The target is the ribonuclease VapC from Actinomycetota.

Target sequence: MIVVDASAAVHLALRDALPRLGPHDAVAPSLLWSETTSAIRHLAWRGDLEQELAERTVRALAEAPIRREPPSSLSLDALRVAARLGWVRTYDAEYLALAERLEVPLLTLDARLSRTARELVGLVPPDSI

Starting nanobody, numbered sequentially rather than by an antibody scheme: DVQLVESGGGLVQPGGSLRLSCAASGRPLSLVNLGWFRQAPGKEREFVVAINLFDETEDAVSLEGRFTISRDNAKNTVYLQINSLRPEDTAVYYCASTSGIGFHPSVEEEDYDYWGQGTLVTVSS

Modelled complex:
């Protein structure tokens, strides 16, 4: 079981590689789908992604083998993680809180989150996917 | 292979302004973190400013907002606007890029995989 963040999900989606998550029992907070859709919209708005491809990408993310894990206490755990790390916002802290609660590694391609996360949770090697 | 080439350095007077450019080749800059760092003579390289894929920025508080990052993805170029130049801003300025998708501006040089060779800015006294 692994937790997947938005950076990894968008990367895999743009490379048509989301099905590679199937063997890994991927899970994420419900935030994942909002955050990935926002990222894809930003790319389309900026002209970096054609609208038709953006729509297919969002659909692929919705159908991806990623389980939505919205436990009732995750918001409190995310607040506590953010406070412990000195973060103003809790969005990334939701991914860390879920990985910490489930005692599973995090898959992220964001360098800042990778550096911070390895102090709290294990990291999935990106080339293992 | 990503190549980053800085330009626009030179001699400027105190209180002046300068815009540095960093042209990238080999890979689009649209999805990655981009950052500017500088190294003054005899000092360690330090963070200046960064931008993520959402055009959200983070800057070094000690620089008092005088440094602004921007990018032009059509030209595959990132910029550093330096205002109100001071003699302590004399340094070699480096642009840097992550290899992965950058959801967060990164302030740590260890997070950056690709580096330019730098451009010298000299502020006269």
């Amino acid at each position: 079981m692994i937790v997947v963040d938005a950076s990894a999900a968008v990367h895999l989606a743009l490379r048509d590689a989301l099905p590679r998550l199937g063997p890994h029992d991927a899970v994420a907070p419900s935030l994942l789908w909002s955050e990935t859709t926002s990222a894809i919209r930003h790319l389309a708005w900026r002209g970096d992604l054609e609208q038709e491809l953006a729509e297919r990408t969002v659909r692929a993310l919705a159908e991806a083998p990623i389980r939505r894990e919205p436990p009732s206490s995750l918001s409190l755990d995310a607040l506590r993680v953010a406070a412990r790390l000195g973060w103003v916002r809790t969005y990334d802290a939701e991914y860390l809180a879920l990985a910490e609660r489930l005692e599973v590694p995090l898959l992220t391609l964001d360098a800042r989150l990778s550096r911070t996360a390895r102090e709290l949770v294990g990291l999935v090697p990106p080339d293992s996917i | 292979d990503v190549q980053l080439v800085e330009s626009g350095g030179g001699l400027v007077q105190p209180g002046g302004s300068l815009r540095l450019s960093c042209a990238a080749s080999g890979r689009p800059l649209s999805l990655v973190n981009l950052g500017w760092f500088r190294q003054a003579p005899g000092k360690e390289r330090e963070f200046v400013v960064a931008i993520n894929l959402f055009d959200e920025t983070e800057d070094a508080v000690s620089l008092e907002g005088r440094f602004t990052i921007s990018r032009d993805n059509a030209k595959n170029t990132v910029y550093l606007q330096i205002n109100s130049l001071r003699p302590e801003d004399t340094a070699v300025y480096y642009c840097a890029s992550t290899s992965g998708i950058g959801f967060h501006p990164s302030v740590e040089e260890e997070d950056y995989d690709y580096w330019g060779q730098g451009t010298l800015v000299t502020v006269s006294s």

All structures and binding effects below were computed, and none was measured.

The first mutant combined T98Y and S106Y in CDR3. Binder Thr98 had only grazed target Ala111, and Ser106 had brushed target Arg112 and Arg115. As a variant of the starting design, it was predicted to be a far weaker binder. No reliable pose emerged. Two large rings may have crowded the loop, though neither could be blamed individually.

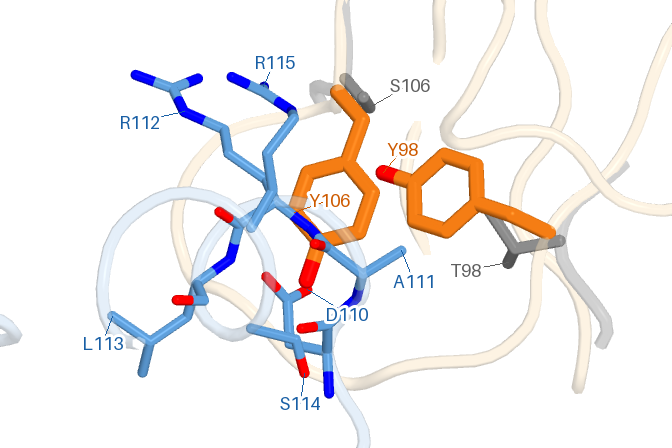
T98Y and S106Y laid onto the earlier pose near target Ala111, Arg112 and Arg115, with old side chains gray, new ones orange and target residues blue. In every panel, a dashed line is a polar contact in that particular model; the text counts only contacts that most of the models share.

I101V shortened a CDR3 side chain that lay against target Ser7, Val10 and His11. Modelled in complex with the target, this mutant seemed a stronger binder, and it became the current lead. Val101 kept Ser7 and His11 but gave up Val10. One methylene less perhaps let the loop settle more comfortably against that helix.

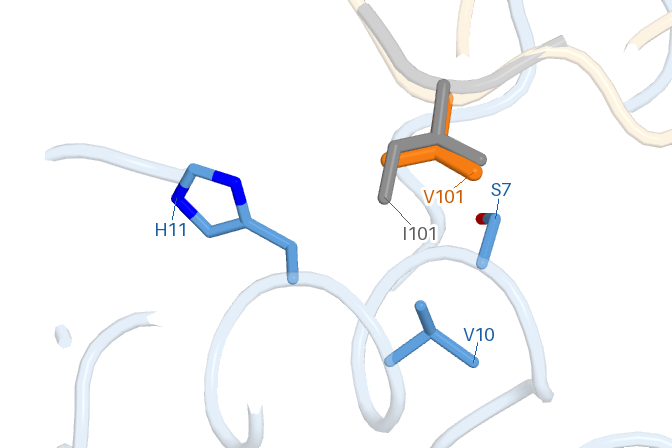
I101V beside target Ser7, Val10 and His11.

D55G removed a CDR2 carboxylate that hydrogen-bonded to target His42 and formed a salt bridge with Arg46. Placed in the current lead, it seemed unfavorable to predicted binding. Gly55 hardly reached Arg46, and losing those polar interactions was the likely cost.

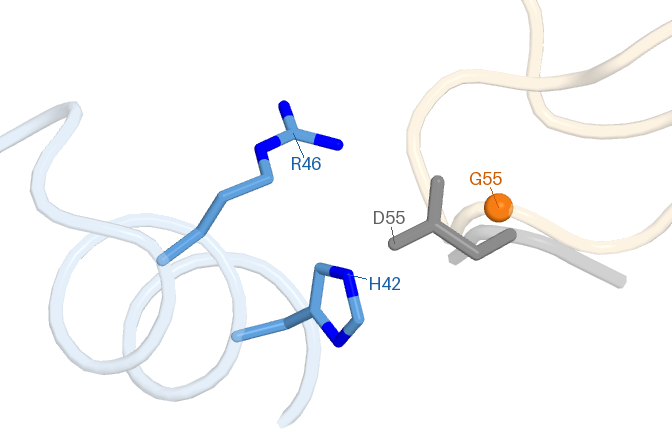
D55G near target His42 and Arg46.

F54Y added a hydroxyl to the CDR2 ring resting on target Ala39 and His42. The prediction flagged an affinity loss. Tyr54 retained both contacts and gained a hydrogen bond to the Ala39 backbone, so the contacts did not explain the drop.

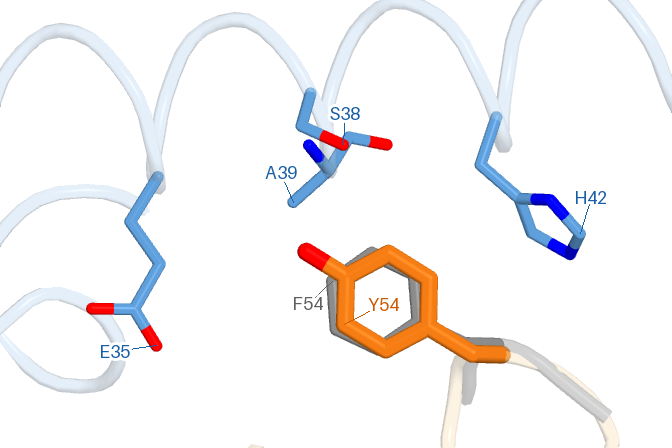
F54Y with target Glu35, Ser38, Ala39 and His42.

F103H and P105W were tried together. Binder Phe103 sat against target Ala6, Ser7, Val10 and Ala39, with a backbone hydrogen bond to Asp110, while the Pro105 backbone bonded to target Arg112. The pair greatly weakened predicted binding. The complex could not be modelled with confidence. Histidine may have been too polar for that largely hydrophobic patch, or tryptophan too bulky.

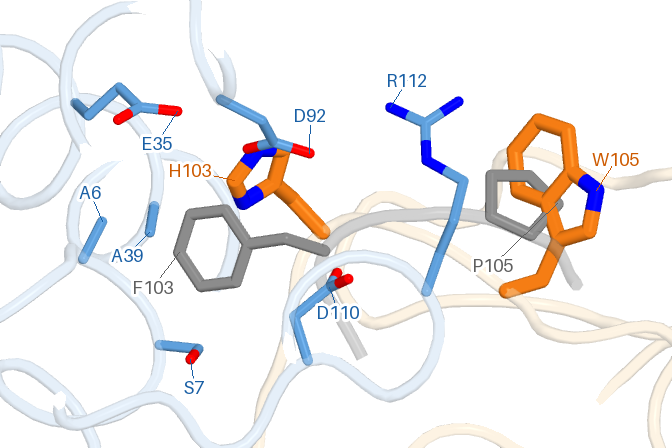
F103H and P105W among target Ala6, Ser7, Ala39, Asp110 and Arg112.

G102R put a long, charged side chain where the binder's glycine had just skimmed target Asp110. Compared with the current lead, it produced much looser computed binding. There was no dependable pose. Despite the nearby acid, the loop probably needed glycine's small size or backbone freedom.

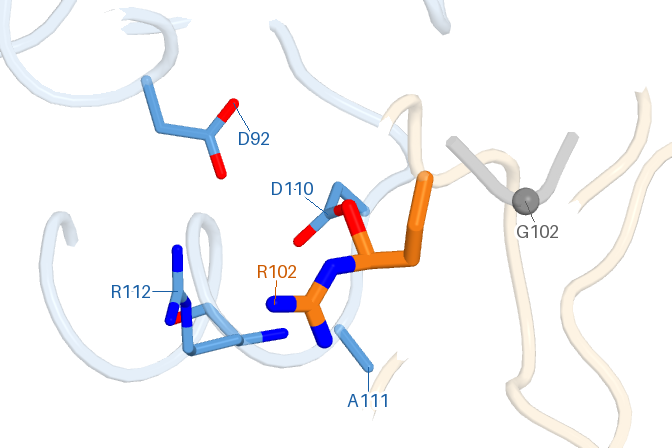
G102R near target Asp92, Asp110, Ala111 and Arg112.

The next mutant carried S30E and V101A. Ser30, in CDR1, made a backbone hydrogen bond to target Arg46, and Val101 touched target Ser7 and His11. As a variant of the current lead, it was predicted to be a far weaker binder. Its placement was uncertain. Alanine may have underfilled the valine's site, or glutamate may have been repelled by target Asp48.

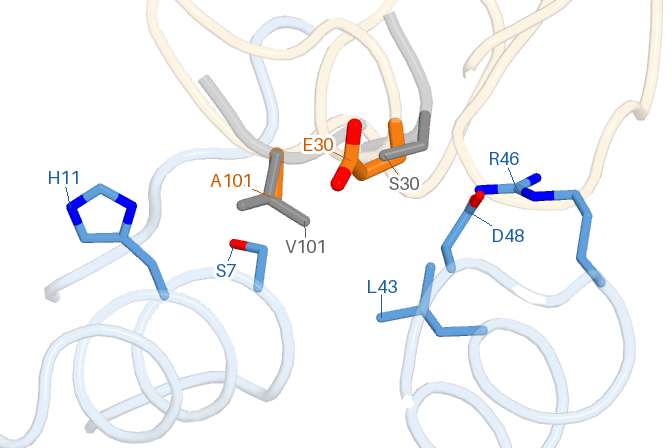
S30E and V101A with target Ser7, His11, Arg46 and Asp48.

L53V changed a CDR2 residue whose backbone hydrogen-bonded to target Arg46. The modelled mutant appeared to be a much weaker binder. It found no convincing pose. Valine can make the same backbone bond, so leucine's shape may have been supporting the loop.

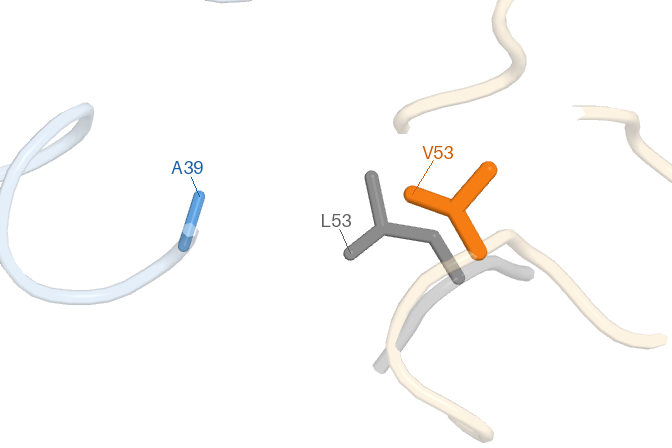
L53V near target Ala39.

P105F replaced the binder proline whose backbone bonded to target Arg112. It seemed inconsequential for predicted binding, and the current lead stayed. Phe105 kept that bond and added nothing, suggesting that this position worked mainly through its backbone.

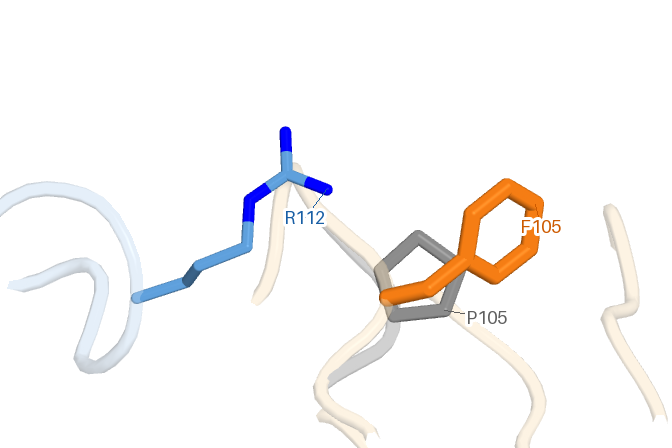
P105F beside target Arg112.

G102M came with F103Y. Binder Gly102 lay lightly against target Asp110, and Phe103 bonded to that residue through its backbone while covering Ala6, Ser7, Val10 and Ala39. The prediction flagged a large affinity loss. No trustworthy complex resulted. As with G102R, filling the glycine's space could have been enough, although the new hydroxyl might also have hurt.

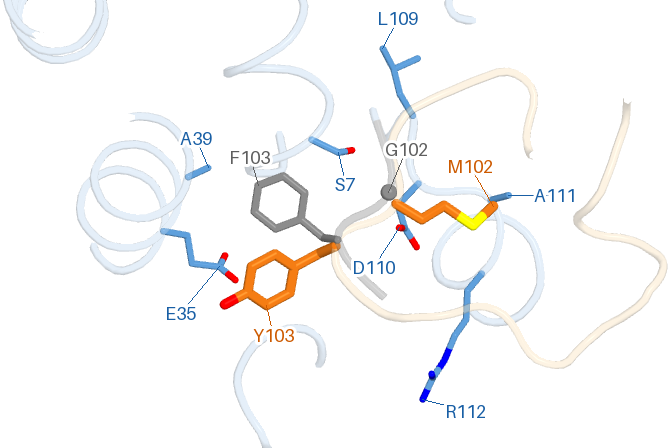
G102M and F103Y laid onto the earlier pose near target Ser7, Glu35, Ala39 and Asp110.

L53D introduced an acid at the binder position whose backbone held target Arg46. It sharply weakened predicted binding. The pose was unresolved. With both valine and aspartate faring badly, the position seemed to need leucine's particular hydrophobic shape.

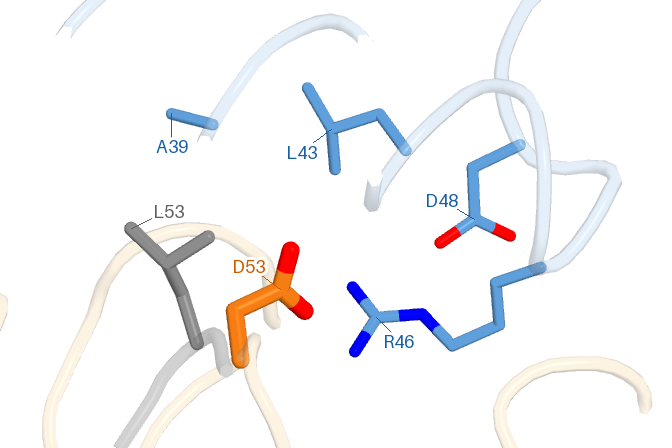
L53D laid onto the earlier pose near target Ala39, Leu43, Arg46 and Asp48.

F54T swapped the binder ring on target Ala39 and His42 for a small, branched side chain. Compared with the current lead, it produced tighter computed binding and was carried forward. Thr54 preserved both contacts and added a backbone hydrogen bond to His42. Less bulk probably let CDR2 approach the helix more closely.

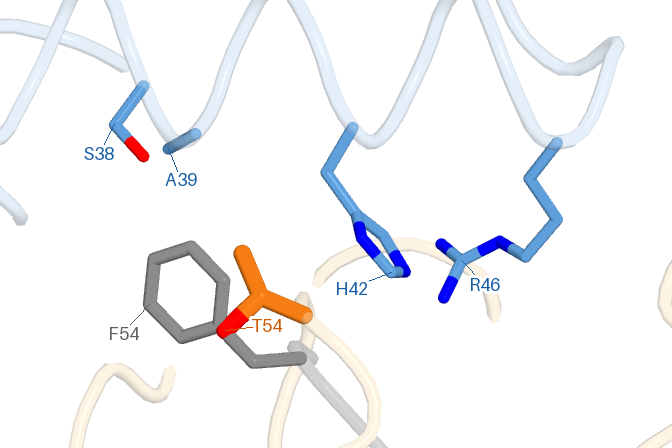
F54T with target Ser38, Ala39, His42 and Arg46.

T54N was paired with H104K. Binder Thr54 touched target Ala39 and His42, while His104 nestled among target Asp92, Asp110 and Arg112, bonding to Asp92 and, through its backbone, to Asp110. This mutant was predicted to be a weaker binder than the current lead. Asn54 stopped packing on His42, and Lys104 lost the Asp92 hydrogen bond and the packing on Asp110, though both backbone bonds survived. Either edit could have outweighed a new salt bridge between binder Glu110 and target Arg115.

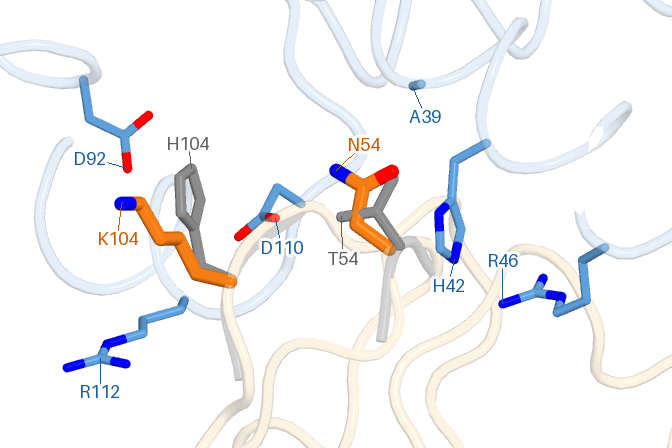
T54N and H104K with target Ala39, His42, Asp92, Asp110 and Arg112.

V107T and D113A altered two CDR3 residues with no lasting target contact. In the modelled complex, the mutant seemed a stronger binder, and it became the current lead. Neither new residue engaged the target, but binder Thr98 now rested on target Ala111. A subtle loop adjustment was plausible, with no way to credit either edit separately.

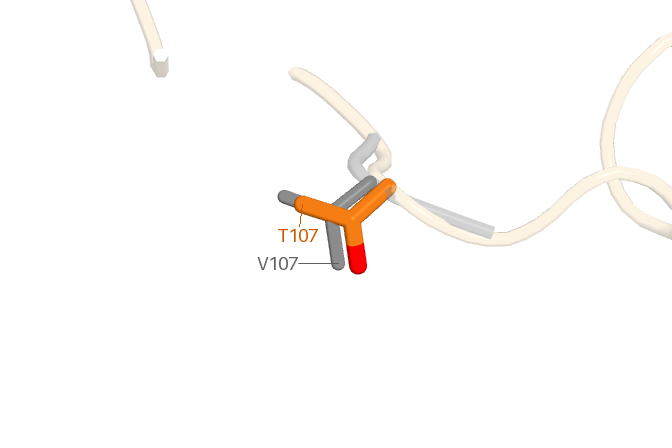
V107T, with no target residue close enough to draw.

T54A and V101T followed. Binder Thr54 contacted target Ala39 and His42, and Val101 contacted Ser7 and His11. Placed in the current lead, the pair seemed strongly unfavorable to predicted binding. Ala54 lost Ala39, Thr101 lost His11, and binder Thr98 came away from Ala111. Reduced packing in both loops was the likely cause.

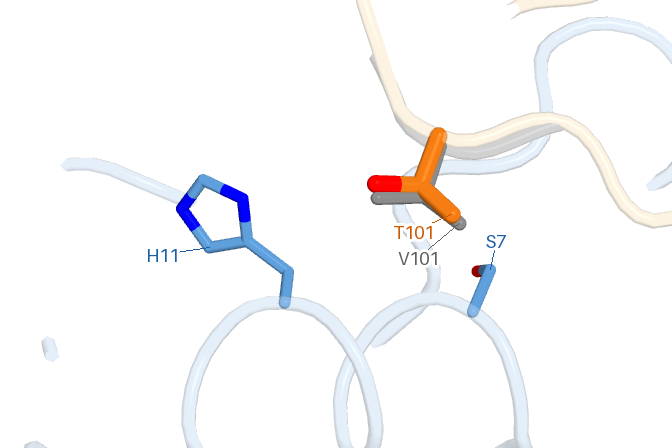
V101T beside target Ser7 and His11.

T54A was then made alone, trimming the binder threonine on target Ala39 and His42. The prediction flagged an affinity loss. Ala54 still packed against His42 and kept its backbone bond, but no longer reached Ala39, so it was probably too small. The drop was milder than with V101T included, implying that a polar group at binder position 101 had carried its own cost.

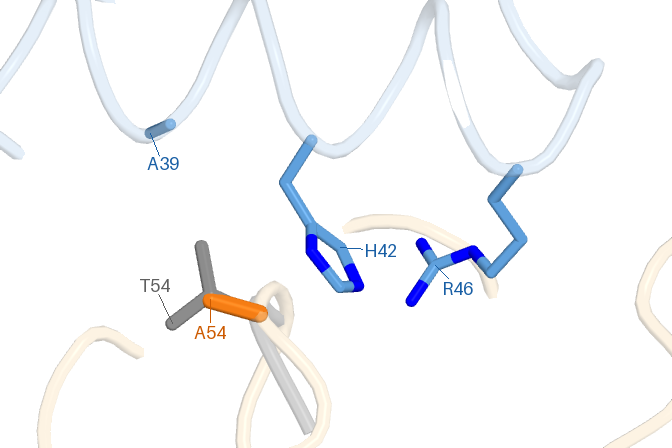
T54A with target Ala39, His42 and Arg46.

S30H and G100L enlarged two binder residues: Ser30, whose backbone bonded to target Arg46, and Gly100, which grazed target Leu109. Together they weakened predicted binding. His30 kept the bond and reached target Asp48, and Leu100 packed against Leu109, but binder Thr98 lost Ala111. The added bulk may have nudged CDR3 out of place.

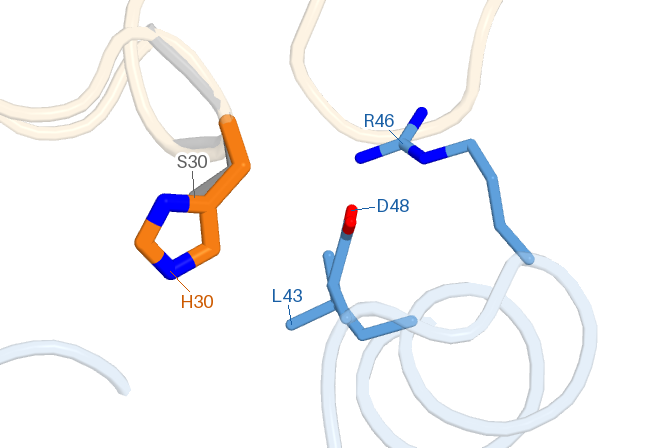
S30H near target Leu43, Arg46 and Asp48.

L53Y was combined with E110R. Binder Leu53 made its backbone bond to target Arg46, while binder Glu110 lay against target Arg115 and formed a salt bridge with Arg118. Compared with the current lead, the pair produced far looser computed binding. No credible pose was obtained. The charge reversal probably created repulsion, although earlier results suggested that replacing Leu53 could have sufficed.

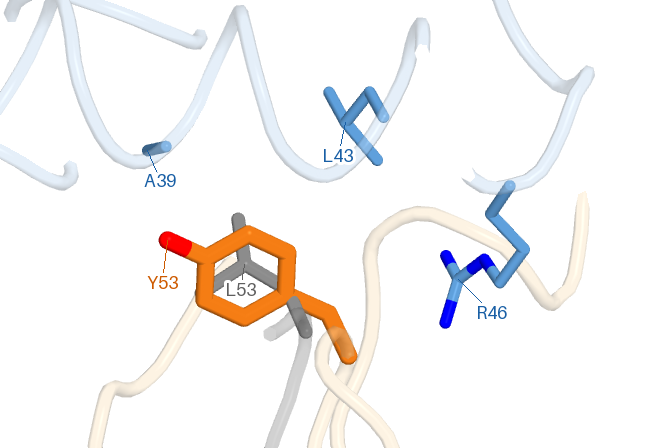
L53Y near target Ala39, Leu43 and Arg46.

The best design overall carried F54T, I101V, V107T and D113A. It was predicted to bind far better than the start, with moderate confidence in the modelled interface.

Final sequence: DVQLVESGGGLVQPGGSLRLSCAASGRPLSLVNLGWFRQAPGKEREFVVAINLTDETEDAVSLEGRFTISRDNAKNTVYLQINSLRPEDTAVYYCASTSGVGFHPSTEEEDYAYWGQGTLVTVSS

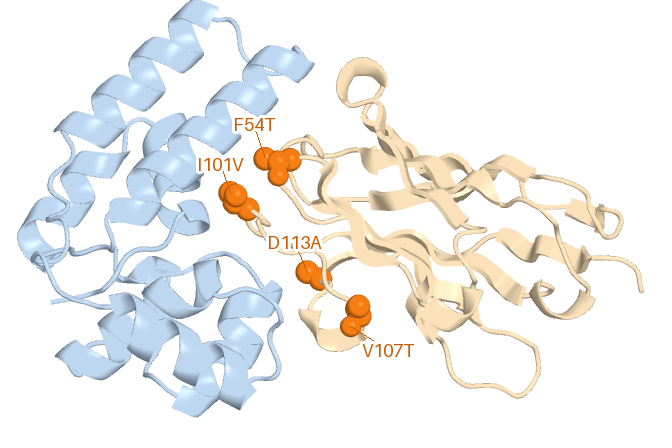
The final complex, with the target pale blue, the binder pale orange and the changed side chains as orange spheres.

Against the target helix bearing Ala39, His42 and Arg46, the predictions favored leucine at binder position 53, a compact threonine at 54 and aspartate at 55. In CDR3, they favored a small, branched hydrophobe at 101 against target Ser7 and His11, followed by glycine at 102. Binder Phe103 on the hydrophobic patch, His104 at target Asp92, and the acids Glu110 and Asp111 facing target Arg118 and Arg115 also carried the modelled interface, though none was tested alone. Binder position 105 accepted proline or phenylalanine. The predictions argued against replacing Leu53, adding bulk at 102, making 101 polar, or assuming that an extra contact would mean a better fit.